# Shaping a nanobody against a bacterial monooxygenase

Our target is the antibiotic biosynthesis monooxygenase from Stackebrandtia albiflava.

Target sequence: MSVVTITRFHSDAASEELVARHTALVEATRAVNPGLASTWLGRASDDAWVGVWRWEDAAALDAARRNPPAEAPAVFGLATTTPTVEEVTITDLR

Starting nanobody, numbered sequentially along its chain: QVQLQESGGGLVQAGGSLRLSCAASGNISSLPLVGWYRQAPGKEREFVAAIWSSGGAFYADSVKGRFTISRDNAKNTVYLQMNSLKPEDTAVYYCASDGNDYWGQGTQVTVSS

Predicted structure:
């Protein structure tokens, strides 16, 4: 069953910098984990951001978390608040 | 909500070591990600290290190779082992996780030259 991770955080970084670091993290993750299906990064308001990553299954998510790529600190380091992370099991996809 | 409490700070000579503890009031395995942050006087809070519930860890460049984050589910605690400490590591250290959007008092680490 597909899993979606939703990460919410605040950041004062320029949008271009945050997007570039997120892109690098996505590419690094996908290179060793083909189970990372789709990702997007959006701004919810002001300095509030949401990252949404869809995984083919929980095993793909777990594998990525066991061996985080070197690009992860660069993204998490831009957060000015503690990121919240939700995991959603997809029960209906159209 | 799981509450997190920092401890283990203190005064140490440069080159020395300290181990910080982040004790959880509830089941720490229910927290997908636990991290350490620090704030030095007059500076913004910065990321130090984080660990996933699956055990994978990642570190800021400034501490990589010197600090190790780990978790002990039996003790319901996340640790930050800090080796080869430098004066620039002097800060208040905070642990945090998803679902806990408040910063506690932290634990003071002071590294003397």
């Amino acid at each position: 069953m597909s899993v979606v991770t939703i990460t919410r955080f605040h950041s004062d970084a320029a949008s271009e910098e945050l997007v570039a670091r997120h892109t690098a993290l996505v590419e690094a993750t996908r290179a060793v984990n083909p189970g990372l299906a789709s990702t997007w990064l959006g701004r919810a308001s002001d300095d509030a951001w949401v990252g949404v990553w869809r995984w083919e299954d929980a095993a793909a998510l777990d594998a990525a978390r066991r061996n985080p790529p070197a690009e992860a600190p660069a993204v998490f380091g831009l957060a000015t608040t503690t990121p919240t992370v939700e995991e959603v099991t997809i029960t209906d996809l159209r | 909500q799981v509450q997190l409490q920092e401890s283990g700070g203190g005064l140490v000579q440069a080159g020395g070591s300290l181990r910080l503890s982040c004790a959880a009031s509830g089941n720490i395995s229910s927290l997908p990600l636990v991290g350490w942050y620090r704030q030095a006087p007059g500076k913004e809070r910065e990321f130090v290290a984080a660990i996933w519930s699956s055990g994978g860890a990642f570190y800021a460049d400034s501490v990589k190779g010197r600090f190790t984050i780990s978790r002990d589910n039996a003790k319901n605690t996340v640790y930050l082992q800090m080796n080869s400490l430098k004066p620039e590591d002097t800060a208040v250290y905070y642990c945090a996780s998803d679902g806990n959007d408040y910063w506690g008092q932290g634990t003071q680490v002071t590294v003397s030259s």

Every structure and outcome here is a computed prediction, and none has been tested at the bench.

## CDR1 and CDR2 beside the target's strand

We begin with P32K+G35L, which ranks far higher than the starting design. In the binder's CDR1, P32 only grazes target R65, V85 and E87, whereas the longer K32 lies against V85 and E87 on the strand, where its charge may complement the glutamate. L35 just reaches target P83, where glycine had no lasting contact. In CDR3, G99 gains a backbone-to-backbone hydrogen bond with target P83, while A96 eases off target T82. We cannot divide the credit, and both substitutions enter the parent sequence, the running best on which we build.

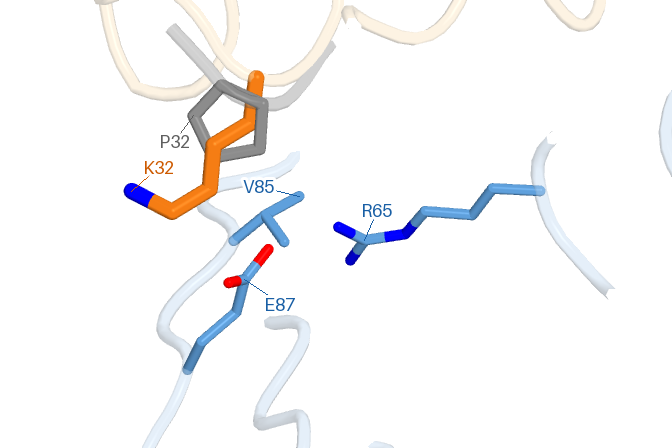
P32K beside target R65, V85 and E87, with the old side chain gray, the new one orange and the target's residues blue. These views use one predicted model apiece and draw its polar contacts as dashes; only those that persist from model to model count as bonds in the text.

Next is W52Y, and it ranks far lower than the parent sequence. This CDR2 tryptophan spans target R65, on a helix, and V85, on the strand. Tyrosine keeps R65 but trades V85 for P68, and binder G99 loses its bond to target P83. Perhaps only the larger ring can bridge the gap.

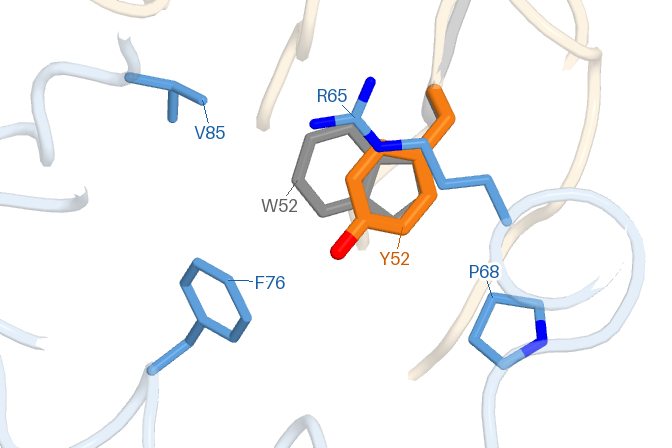
W52Y with target R65, P68, F76 and V85.

Back in CDR1, L33R also ranks much lower. The leucine lightly touches target F76, and with arginine the nanobody cannot be placed reliably. A charge probably suits this nonpolar spot poorly.

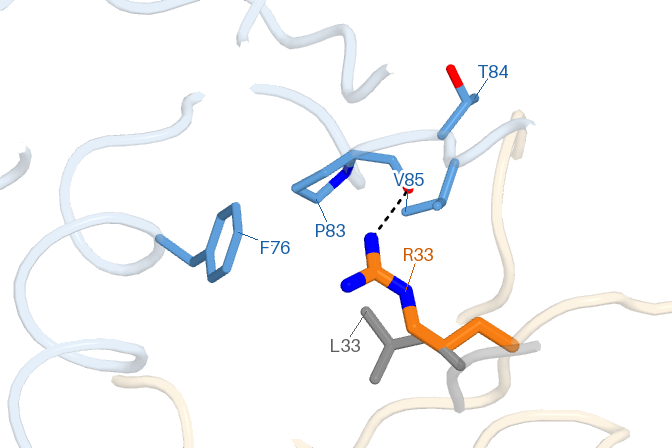
L33R with target F76, P83, T84 and V85.

## CDR3 and its neighbours around target T82 to V85

With D98I, the design ranks far lower. Binder D98 rests on target V85, and isoleucine spreads across P83, T84 and V85. But look at the neighbours: binder K32 and W52 both come off V85, and the G99 backbone bond disappears. Extra local contact seems to cost the wider fit.

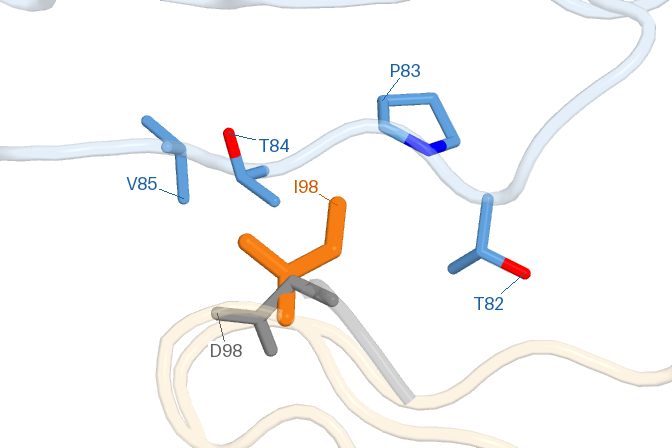
D98I with target T82, P83, T84 and V85.

The pair W52F+D101K lands far lower too, with no dependable arrangement of the complex. It shrinks the ring that spans target R65 and V85, and replaces a CDR3 aspartate that hydrogen-bonds to target T82, including its backbone. Either substitution could be responsible.

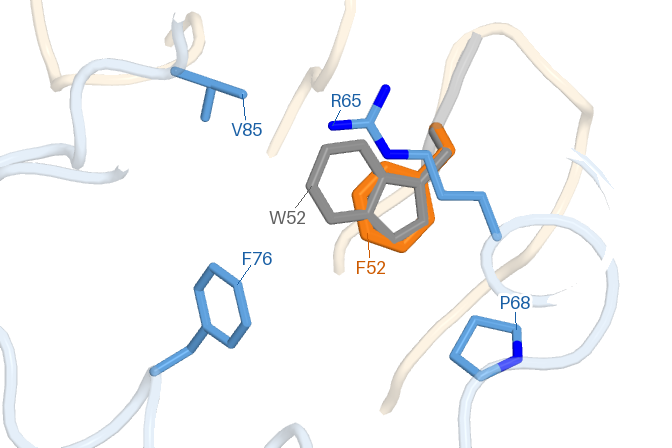
W52F, laid onto the parent's pose, with target R65, P68, F76 and V85.

A57I+D101T ranks lower, though less dramatically. In CDR2, position 57 skims target P68 with either side chain, but T101 loses the aspartate's hold on target T82. Binder L35 now meets target F76, binder Y37 bonds to the F76 backbone, and binder A96 settles on target T82, yet the G99 bond breaks. The lost hydrogen bonds are plausible culprits, although neither substitution is tested alone.

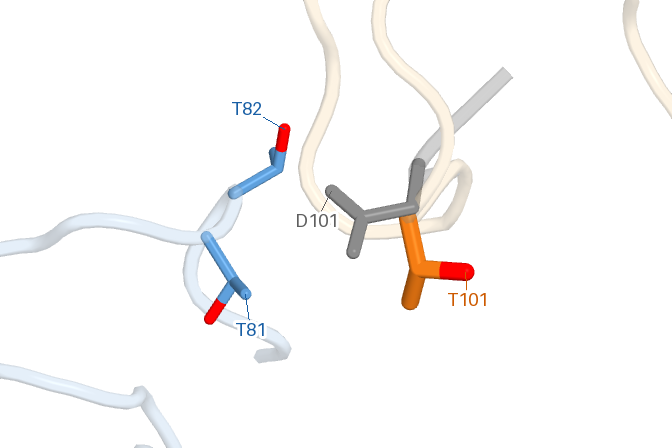
D101T with target T81 and T82.

Now take L35K, which ranks far below the parent sequence. The CDR1 leucine sits at the edge of target P83, and lysine leaves the docking uncertain. As at position 33, we may be pushing a charge into nonpolar surroundings.

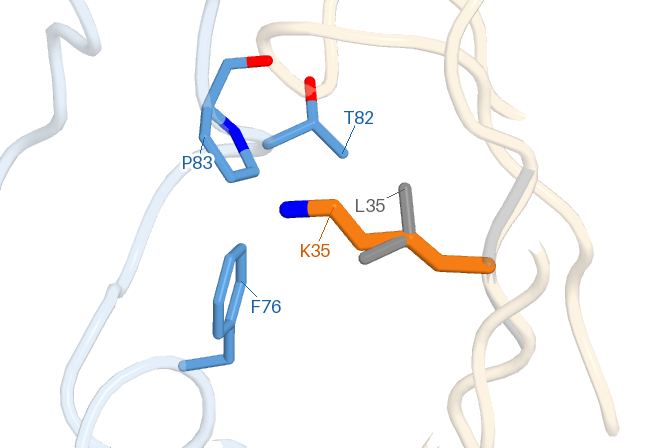
L35K, laid onto the parent's pose, with target F76, T82 and P83.

D98Y+G99A comes out much lower, again without a trustworthy placement. A bulky ring replaces the aspartate against target V85, and a methyl group is added to the glycine that bonds with target P83. Crowding or a restricted backbone could each disturb CDR3.

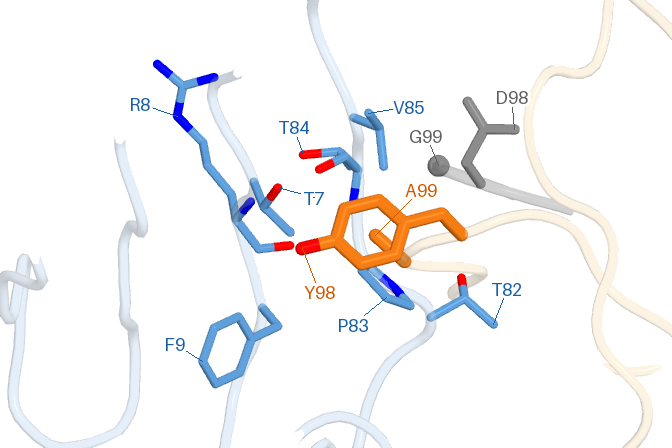
D98Y+G99A, laid onto the parent's pose, with target T7 to F9 and T82 to V85.

## The flank of CDR2 and the CDR3 loop

Y59E ranks higher, and it joins the parent sequence. Tyrosine and glutamate alike only brush target P73 from CDR2, so the contacts do not explain the gain.

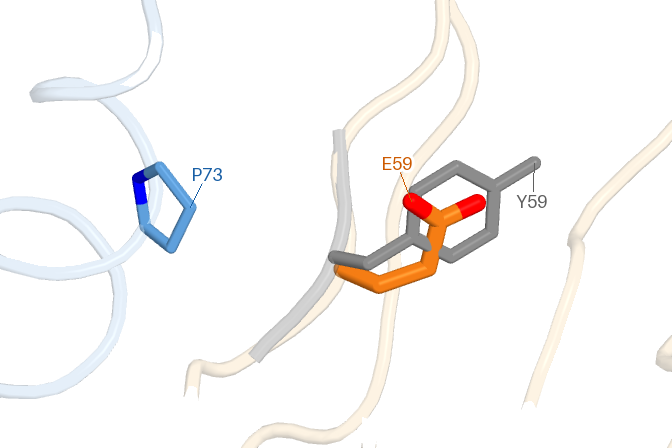
Y59E with target P73.

For D98V, the ranking is far lower. Valine still rests on target V85, but binder K32 and W52 lose their packing there, just as with isoleucine. Branched, nonpolar side chains at 98 appear to unsettle the way these neighbours share V85.

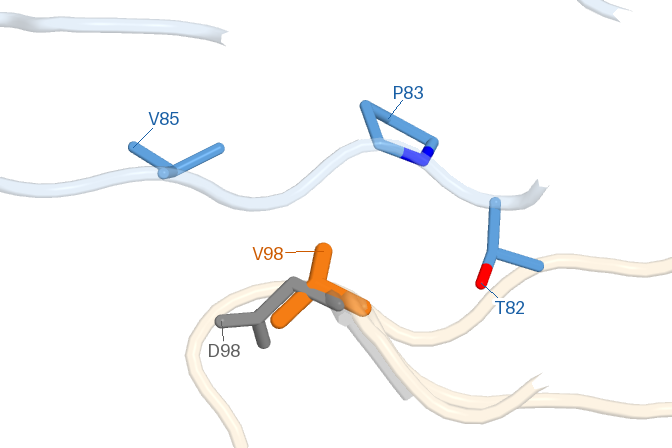
D98V with target T82, P83 and V85.

Two residues along, N100D ranks higher and is carried forward. Either side chain makes only glancing contact with target T82. The visible change is in the binder's framework, where R45 gains a hydrogen bond to the backbone of target T80, so the benefit may be indirect.

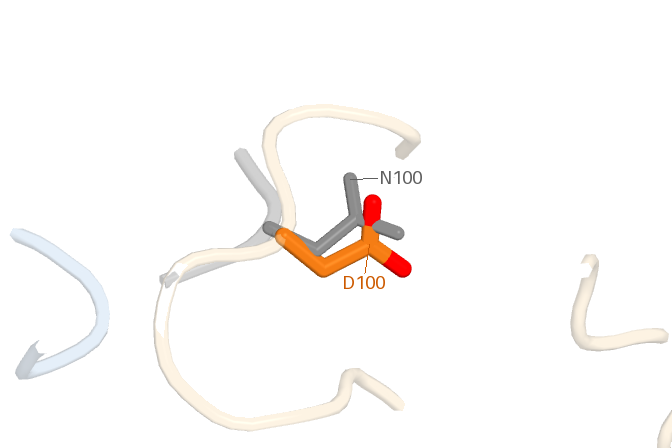
N100D, with no target residue near enough to draw.

## Facing target R65, F76 and T82

G56N+S97D ranks far lower than this updated parent sequence. Binder G56 lies lightly against target R65, R66 and P68, and binder S97 just touches target T82. The variant has no reliable pose to inspect. CDR2 may need glycine's flexibility, or CDR3 may not tolerate another acid.

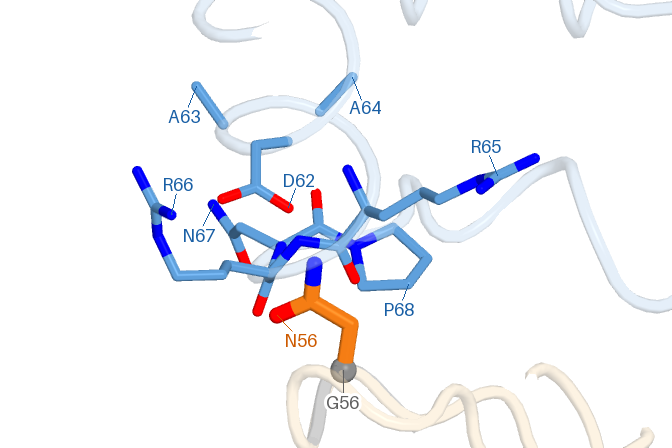
G56N, laid onto the parent's pose, with target D62 to P68.

We get a much lower ranking from L35R+A96H as well. Binder L35 borders target F76, T82 and P83, and binder A96 borders T82. With larger, more polar residues at both sites, the complex is poorly defined. That echoes L35K, although histidine may share the blame.

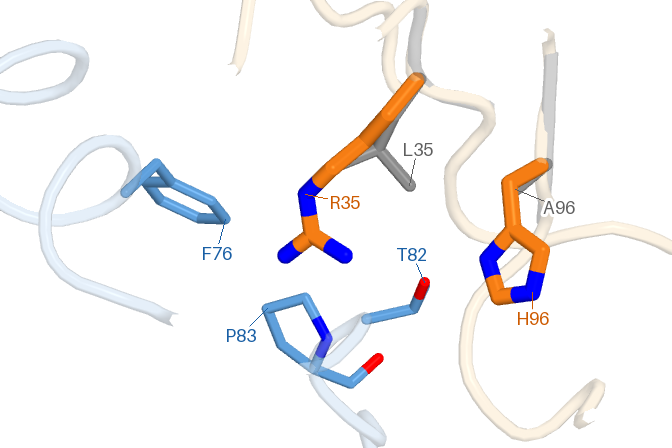
L35R+A96H, laid onto the parent's pose, with target F76, T82 and P83.

What about L35A? It ranks far lower. Alanine gives up the leucine's light contacts with target F76, T82 and P83. Set beside glycine, lysine and arginine, this suggests that position 35 needs both reach and nonpolar character, however slight its contacts look.

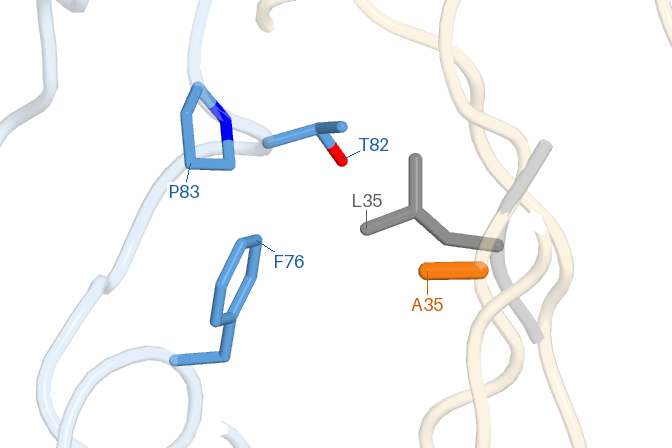
L35A with target F76, T82 and P83.

## CDR2 on the target's P68 to F76 patch

F58Y+D100S ranks much lower than the parent sequence. Tyrosine covers the same target residues as phenylalanine: P68, A72, P73 and F76. Elsewhere the interface shifts. The backbones of binder S100 and G99 bond to target T82, binder W103 leans on it too, and binder L35 closes on target F76. Meanwhile, binder R45 loses its bond to target T80, and binder D98 comes off target V85. That pattern points toward D100S, but we cannot clear the added hydroxyl at 58.

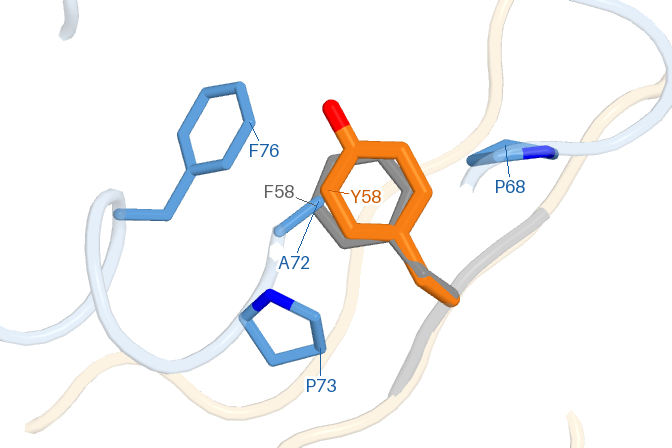
F58Y with target P68, A72, P73 and F76.

F58M ranks about level, so the parent sequence keeps its phenylalanine. Methionine covers target P68, A72, P73 and F76 just the same, and binder L35 draws closer to F76. This patch apparently accepts nonpolar bulk with or without a ring.

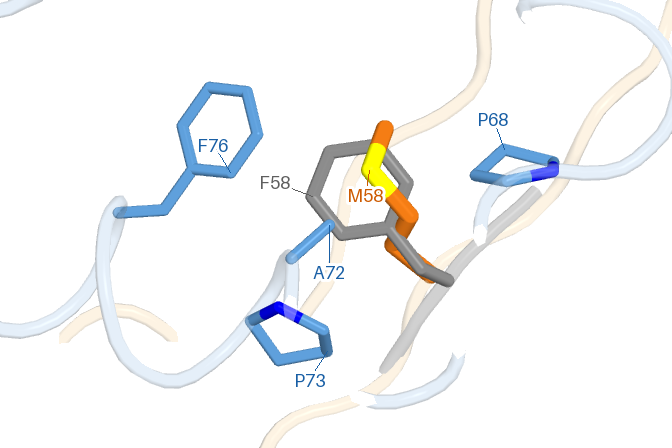
F58M with target P68, A72, P73 and F76.

## The interface as a whole

Our best design carries P32K+G35L+Y59E+N100D. It ranks far higher than the start, and its interface is predicted with confidence.

Final sequence: QVQLQESGGGLVQAGGSLRLSCAASGNISSLKLVLWYRQAPGKEREFVAAIWSSGGAFEADSVKGRFTISRDNAKNTVYLQMNSLKPEDTAVYYCASDGDDYWGQGTQVTVSS

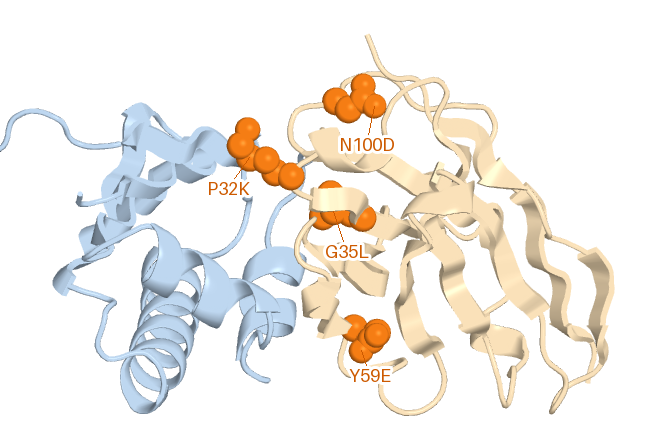
The final complex, with the target pale blue, the binder pale orange and the side chains that differ from the start as orange spheres.

So what does this target want from a binder? The predictions favor nonpolar cover around target P73 and F76, supplied by binder F47, L33 and either phenylalanine or methionine at 58, with leucine at 35 alongside. At the strand, they favor binder W52 bridging target R65 and V85, binder K32 against V85 and E87, aspartate at 98, and G99 pairing its backbone with target P83. At the margins they prefer acids at binder 59 and 100, the latter accompanied by a bond from binder R45 to target T80.

They argue against positive charge at binder 33 or 35, a small residue at 35, a smaller ring at 52 and hydrophobic replacements at 98. Binder G56, A96, S97, G99 and D101 are changed only in pairs, so keeping them is more tentative advice. Above all, the predictions favor preserving the shared fit around target P83 and V85 over adding contacts at its expense.